Student: The target is immunity protein 53 of a polymorphic toxin system from the Terrabacteria group: MIERRFLPLADIWDDHAPGALTWLQGWYATQCDGDWEHGYGVRIETLDNPGWRVRIDLAGTGWAASSIASMELHRSDHDWISVQASVGEFDAACGPLNLGEVLHHFRLLVDGPPRLPD

The starting binder is this nanobody: EVQLVESGGGVVQPGGSLRLSCAASGFTKISVYDYWYRQAAGIERELIATIIIYGGMRYVDSVKGRFTISRDNSENTMYLQMNSLRAEDTGLYYCARQYSVDTYYIVWGQGTLVTVSS

Modelled complex:
């Protein structure tokens, strides 16, 4: 029962939002203060499964105390996301075509729920 | 195939409280976004509250401080606690659950009626 026409939040979220990579670049640049980027950062690498691993340091940022619950979305052997439970780090893995979706999950953690209509 | 079932609606006096529930049946996946909408007679359905998998919540101004959205992943259920109810809160209340960060996996409930009258 998927009803696409009843999803106004997607329309509200997204008319002018940047793509996930552009958003991540902006977030990263905001954390860079001459010190943080020398010990912390974003690590994106491939996995043998195949897939991607994304680890993003949150220490020294506004999200350093964030407690991230584990989450699994498995749709097929090559279409999946796994976020590890963690504090002070966003640590996720995904299938070979899910990298953008993982980055969107990180954005969701940082930005929170969509703004509601006035 | 997943179905959402709302419950907890009913007739209540102004100033009263109700707790709405939205349970998913036949489904083990955890939603990424959860929503409550309401619809009064002759008016378009309005989004009133949202909670995301990472715990952030937003509300429209007309319900802030009176309504609380929550979720219980162990029971695959989300809730809307409604306090200090007013006549203008009367309407059909729908839950919706989104299982990805994109717009393709939205499931809607059938609605539960809330009537606030003396």

Where do they meet?

Tutor: The site centres on a target helix carrying H104, H105, L108 and L109. Around it lie the target's proline-rich tail from P113, a stretch from I68 to R75, and a loop near L9. The binder's CDR1 and CDR3 reach the helix and that loop, while CDR2 spans the helix end and tail. Numbering is sequential along each chain, with no antibody scheme. Every structure and effect on binding here is computed, not measured.

Student: Can I order binder edit Y104→D without worrying about losing binding?

Tutor: Yes, binding is predicted to improve. The CDR3 tyrosine rests against target R4, whereas aspartate has no stable partner, and binder R45 ends up near the like-charged target R5. Those contacts don't explain the gain. This candidate becomes the reference, the best design so far, on which further edits are made.

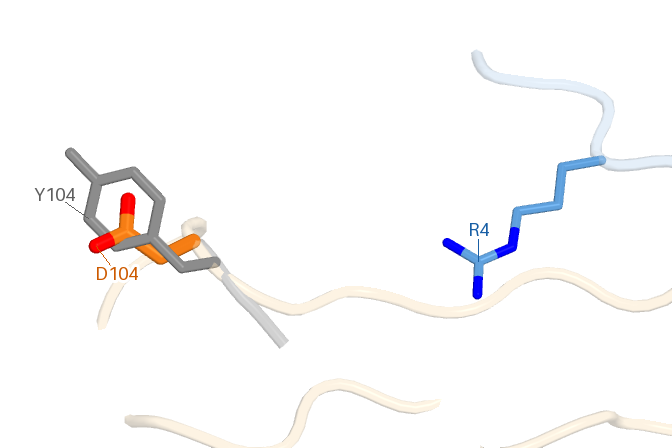
Binder Y104→D beside target R4, with the old side chain gray, the new one orange and target residues blue. Each close-up shows one of several predicted models, with close polar atoms joined by dashes; the description keeps to bonds found in a majority of the models.

Student: Can you tell me whether Y33→F with Y105→D improves or worsens binding?

Tutor: The pair improves predicted binding, and both join the reference. In CDR1, position 33 loses its hydroxyl and, as the pose shifts, trades target W13 and P114 for A10 and I12 while keeping L108. A plain ring may suit those nonpolar neighbours. Binder position 105, in CDR3, has no lasting contact before or after, but neither edit can be credited alone.

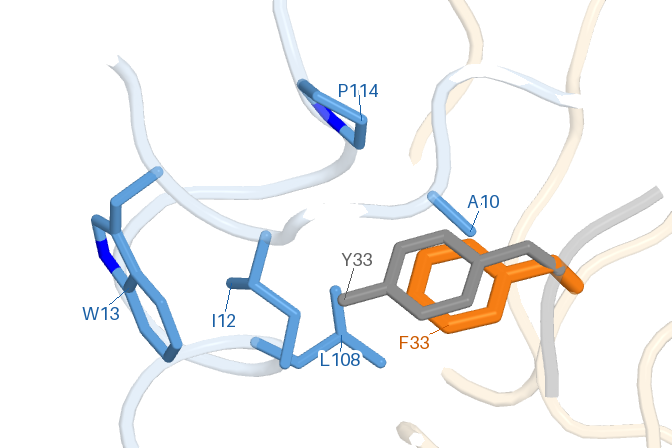
Binder Y33→F among target A10, I12, W13, L108 and P114.

Student: Is I52→N with Y99→M likely to be harmful?

Tutor: Yes, it is predicted to harm binding, so the reference stays. Binder I52, in CDR2, nestles against target L108, G112 and P113. Asparagine keeps P113 and hydrogen-bonds to the L108 backbone, which may not repay the lost nonpolar packing. Binder position 99, in CDR3, only grazes target L73 either way, though it could share the blame.

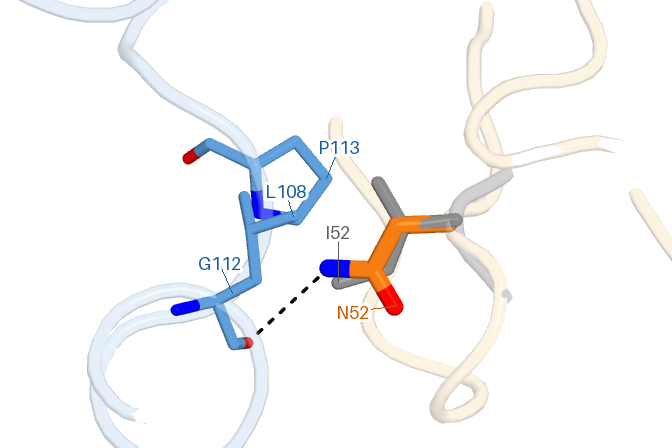
Binder I52→N with target L108, G112 and P113.

Student: Can I order G56→F without risking binding?

Tutor: No, predicted binding drops sharply. This CDR2 glycine just brushes target P113. Phenylalanine presses against target L109 and P113, but binder I52 loses target G112 and binder Y54 loses target I68. The ring may crowd its neighbours, or the loop may need glycine's flexibility.

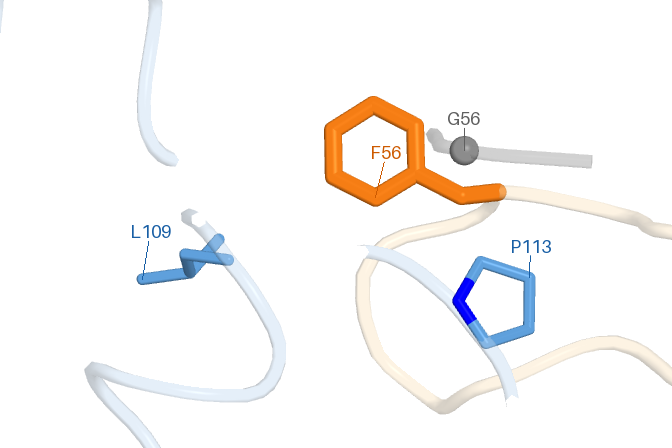
Binder G56→F beside target L109 and P113.

Student: Does I30→N improve or worsen binding?

Tutor: It improves modelled binding and is carried forward. The CDR1 isoleucine hardly reaches target S70, whereas asparagine hydrogen-bonds to that residue's backbone. Binder I53 also gains contact with target A69. A small amide seems a better partner for an accessible backbone than a hydrocarbon is.

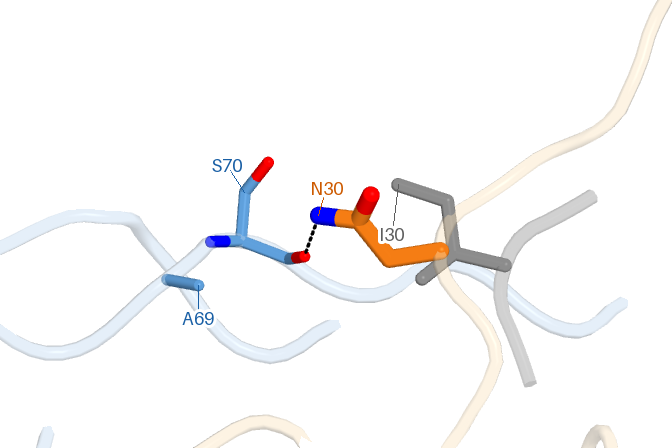
Binder I30→N near target A69 and S70.

Student: Is I52→F likely to be harmful?

Tutor: Yes, the predicted loss is large. Isoleucine fits against target L108, G112 and P113, but the phenylalanine candidate cannot be placed reliably, so its contacts are unknown. Taken with the asparagine candidate, this suggests that size and shape matter here alongside nonpolar character.

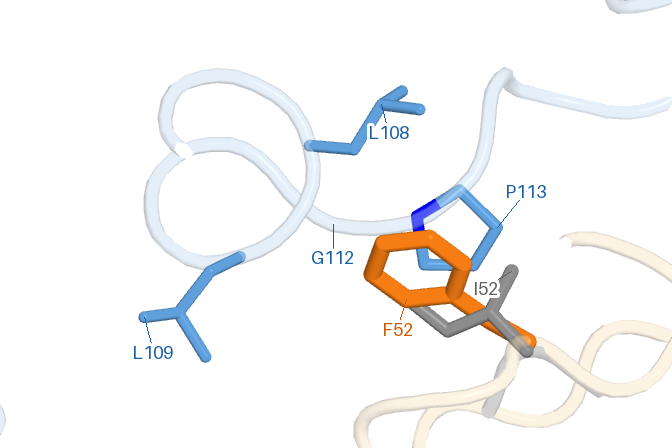
Binder I52→F with target L108, L109, G112 and P113.

Student: Can I order Y35→N with M57→L and expect to keep binding?

Tutor: No, binding is expected to fall steeply. In the reference, binder Y35 in CDR1 has no consistent target contact, and binder M57 in CDR2 only skims target P113. The candidate has no dependable pose. Such sparse contacts don't explain the loss, and either edit could be responsible.

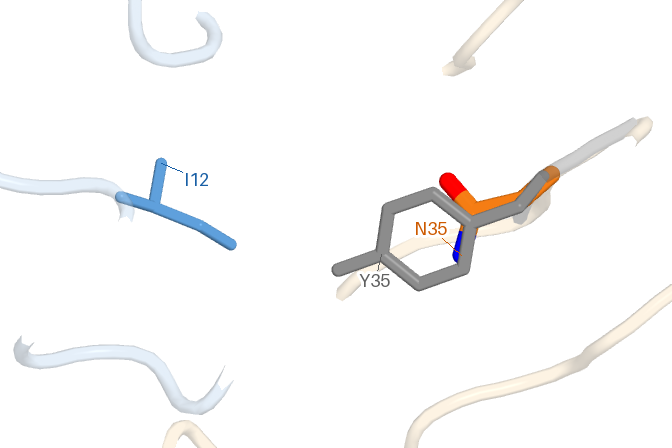
Binder Y35→N near target I12, with the candidate laid onto the reference pose.

Student: Can you tell me whether V101→T improves or worsens binding?

Tutor: Neither; the prediction is neutral, and the reference keeps valine. This CDR3 residue lies against target L9, E101, H104 and H105, while threonine lightly touches the last three. Threonine has nearly the same branched shape, which may be why its hydroxyl is tolerated.

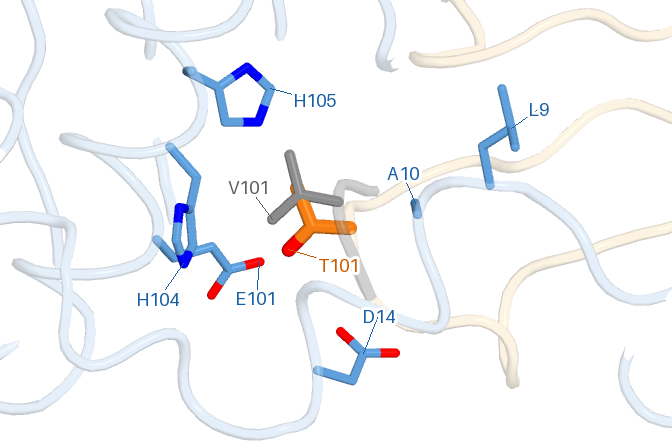
Binder V101→T with target L9, E101, H104 and H105.

Student: Is T103→Q likely to be harmful?

Tutor: No, it is predicted to help, and it enters the reference. The CDR3 threonine brushes target L7, L9 and A10; glutamine instead brushes target R75 and E101. A longer polar side chain may suit those charged neighbours. Still, the contacts are faint, and binder T50 loses target P113, so that explanation is tentative.

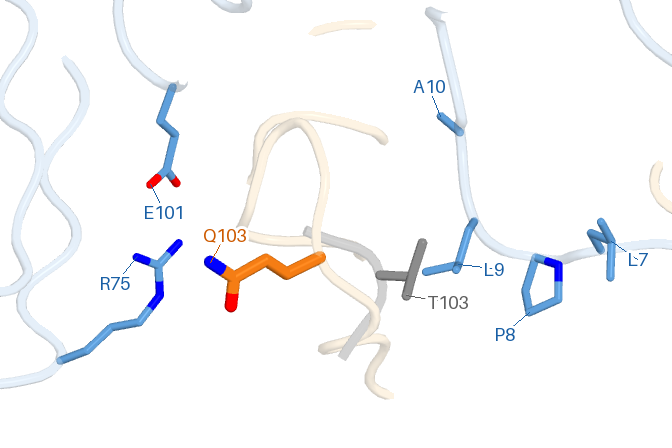
Binder T103→Q with target L7, L9, A10, R75 and E101.

Student: Can I order D102→N without worrying about binding?

Tutor: No, predicted binding drops. The CDR3 aspartate sits near the like-charged target E101 and hydrogen-bonds to target H104. Asparagine removes the repulsion but loses that bond, leaving only a slight touch on E101. The bond from binder S100 to target R75 goes too. Those bonds seem to outweigh the charge penalty.

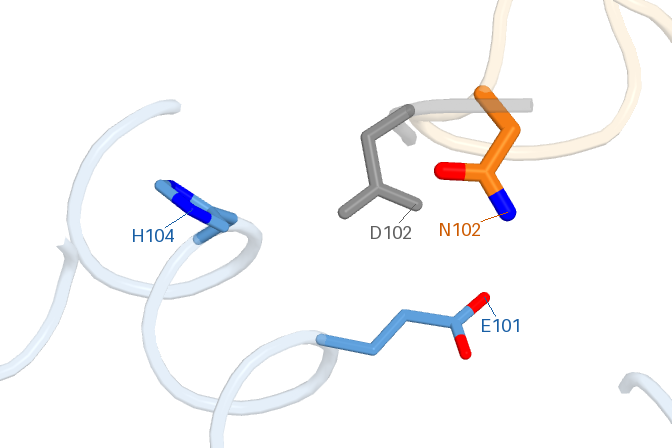
Binder D102→N beside target E101 and H104.

Student: Would Y54→Q improve or worsen binding?

Tutor: It greatly worsens computed binding. This CDR2 tyrosine lies against target I68, L108 and L109 and hydrogen-bonds to target H105. With glutamine, no trustworthy arrangement emerges. An amide can form hydrogen bonds, but probably cannot replace a broad ring with a hydroxyl at its tip.

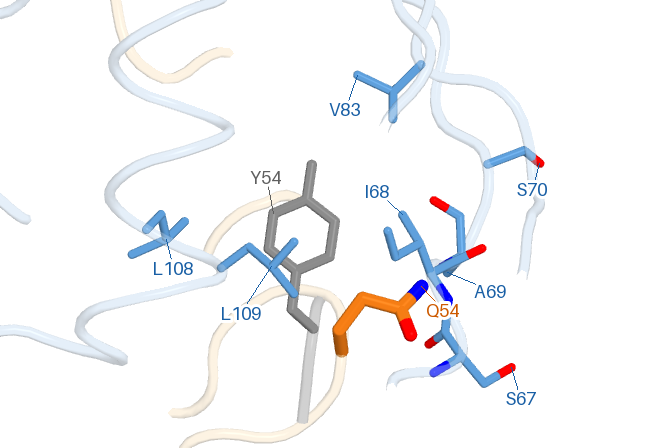
Binder Y54→Q laid onto the reference pose, near target I68, L108 and L109.

Student: Is D104→L likely to be harmful?

Tutor: No, it is predicted to be neutral, so aspartate stays. That CDR3 aspartate has no regular partner, while leucine reaches target L7. Binder E44 also gains a salt bridge to target R5, yet the added contacts bring no clear benefit. Since leucine does about as well, the earlier gain here may owe more to removing tyrosine than to adding charge.

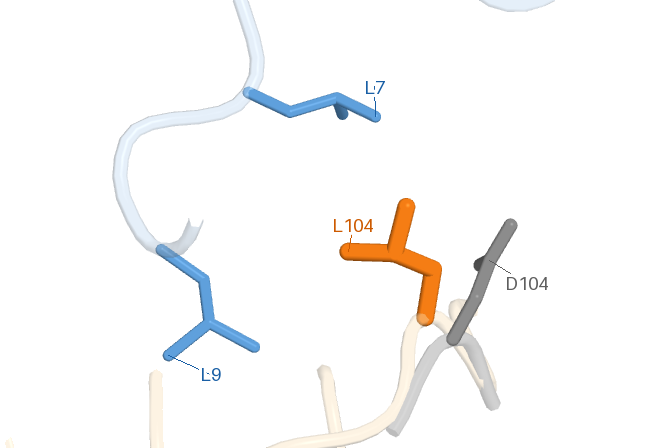
Binder D104→L near target L7 and L9.

Student: Can I order V101→R without losing binding?

Tutor: No, a large drop is predicted. Valine sits against target H104 and H105. Arginine instead reaches target W13 and forms a salt bridge with target D14, while binder D102 loses its bond to target H104. The long side chain apparently cannot fit against the helix, and its new partners don't compensate.

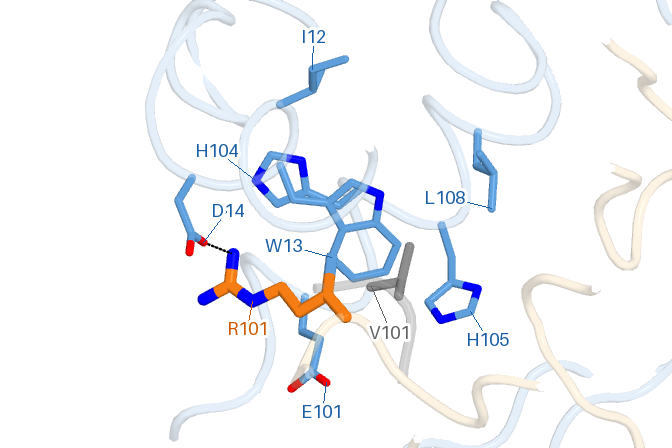
Binder V101→R with target W13, D14, H104 and H105.

Student: Can you tell me whether R58→M helps or hurts binding?

Tutor: It hurts predicted binding badly. The CDR2 arginine runs along target P113, P114 and L116 and hydrogen-bonds to the P113 backbone. The methionine candidate finds no convincing placement. Methionine is long too, but its side chain cannot donate a hydrogen bond, which may be needed to hold the target's tail.

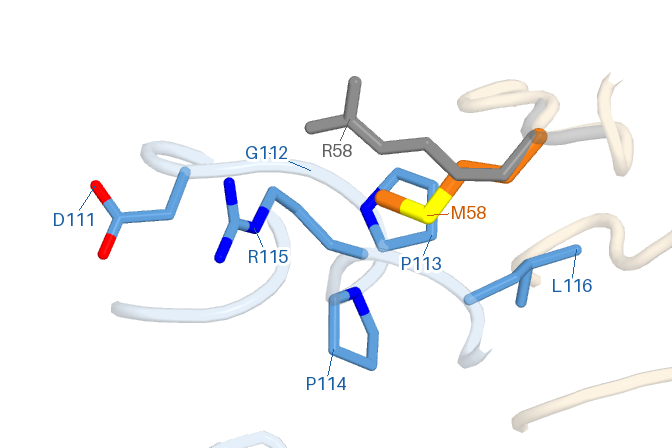
Binder R58→M laid onto the reference pose, beside target P113, P114 and L116.

Student: Is V101→Q likely to be harmful?

Tutor: Yes, very harmful in the prediction. The pose shifts, and glutamine meets target P114 in place of H104 and H105. Binder S100 and D102 lose their bonds to target R75 and H104, respectively. With threonine tolerated and both longer residues disfavored, compact shape looks like the requirement.

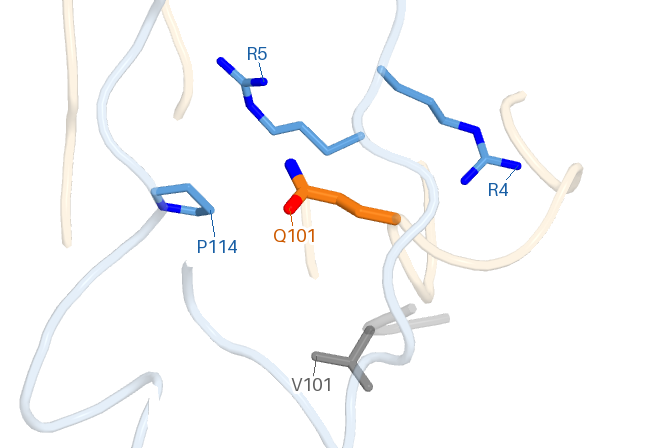
Binder V101→Q near target R4, R5 and P114, with the old binder laid onto the new pose.

Student: Can I order K29→F with F33→Y without risking binding?

Tutor: No, binding is expected to drop. Both sit in CDR1. Lysine scarcely touches target E72, while phenylalanine covers target E72, L73 and H74. Tyrosine at 33 adds target L9 and P114 to L108. However, binder I53 loses target A69, and binder D102 loses its bond to target H104. This fits a preference for phenylalanine at 33, although the edit at 29 prevents a firm assignment.

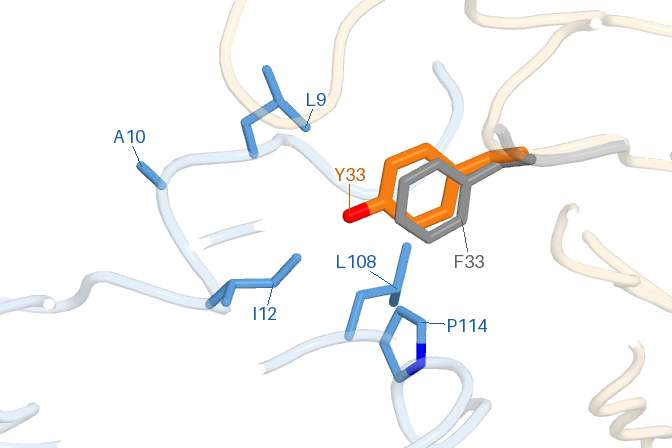
Binder F33→Y among target L9, A10, I12, L108 and P114.

Student: Does F33→V improve or worsen binding?

Tutor: It worsens predicted binding severely. Valine keeps target L108 and adds L9 and P114, but binder N30 and S100 lose their hydrogen bonds to target S70 and R75. Binder R58 gains a bond to the target D111 backbone while approaching the like-charged target R115. The ring's bulk may keep the surrounding loops aligned.

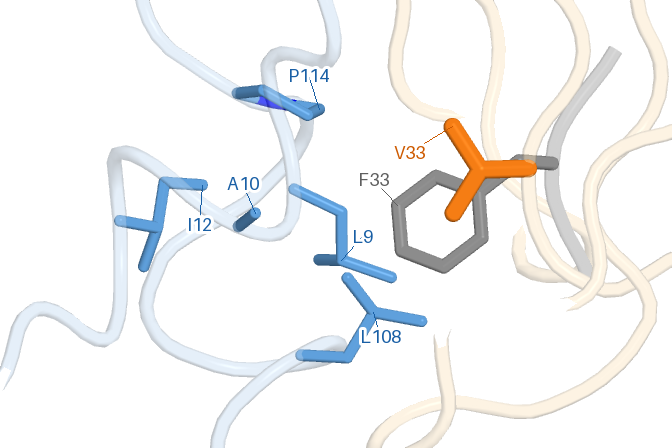
Binder F33→V among target L9, A10, I12, L108 and P114.

Student: Is Y54→F likely to be harmful?

Tutor: Yes, a large loss of binding is predicted. Phenylalanine retains the ring that meets target I68, L108 and L109 in the reference, yet the candidate has no reliable pose. Only the hydroxyl is missing, which suggests that its hydrogen bond to target H105 is important.

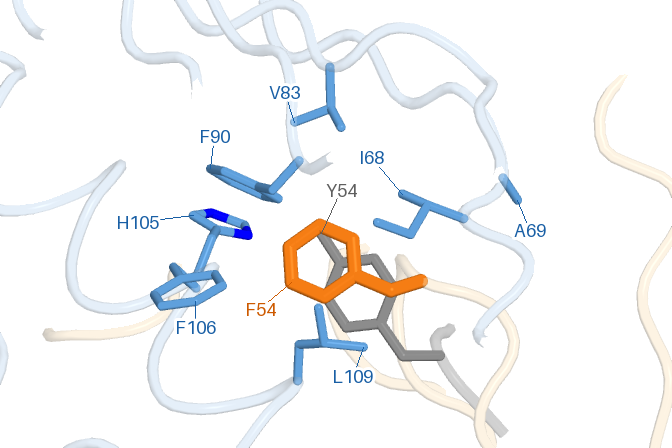
Binder Y54→F with target I68, H105 and L109.

Student: Which design comes out best overall?

Tutor: The reference carrying I30→N, Y33→F, T103→Q, Y104→D and Y105→D. It is predicted to bind far better than the start, with a confidently modelled interface. Its sequence is: EVQLVESGGGVVQPGGSLRLSCAASGFTKNSVFDYWYRQAAGIERELIATIIIYGGMRYVDSVKGRFTISRDNSENTMYLQMNSLRAEDTGLYYCARQYSVDQDDIVWGQGTLVTVSS

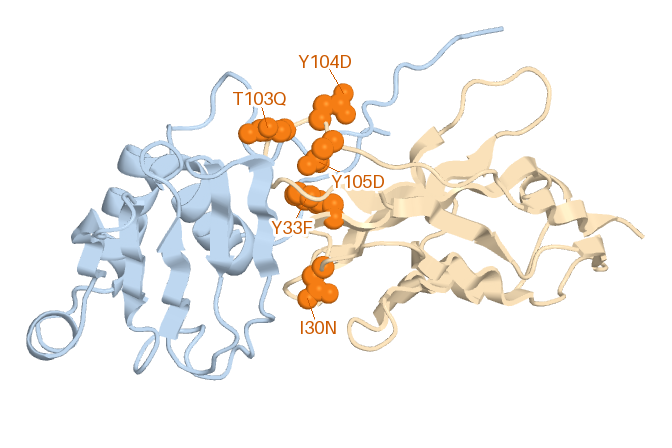
The final complex, with the target pale blue, the binder pale orange and side chains that differ from the start as orange spheres.

Student: What does this target want from a binder?

Tutor: The predictions favor a CDR2 closely fitted to the target's helix end and tail. That means isoleucine at binder position 52, tyrosine with its hydroxyl at 54, glycine at 56 and arginine at 58 to bond with the target P113 backbone. In CDR1, they favor asparagine at 30 for the target S70 backbone and phenylalanine at 33 against target L108.

In CDR3, they favor compact valine or threonine at 101, aspartate at 102 to bond with target H104, and glutamine over threonine at 103. Binder position 104 accepts aspartate or leucine. They argue against aromatic bulk at binder positions 52 and 56, long side chains at 101, shrinking 33, and giving up established hydrogen bonds for extra contacts elsewhere.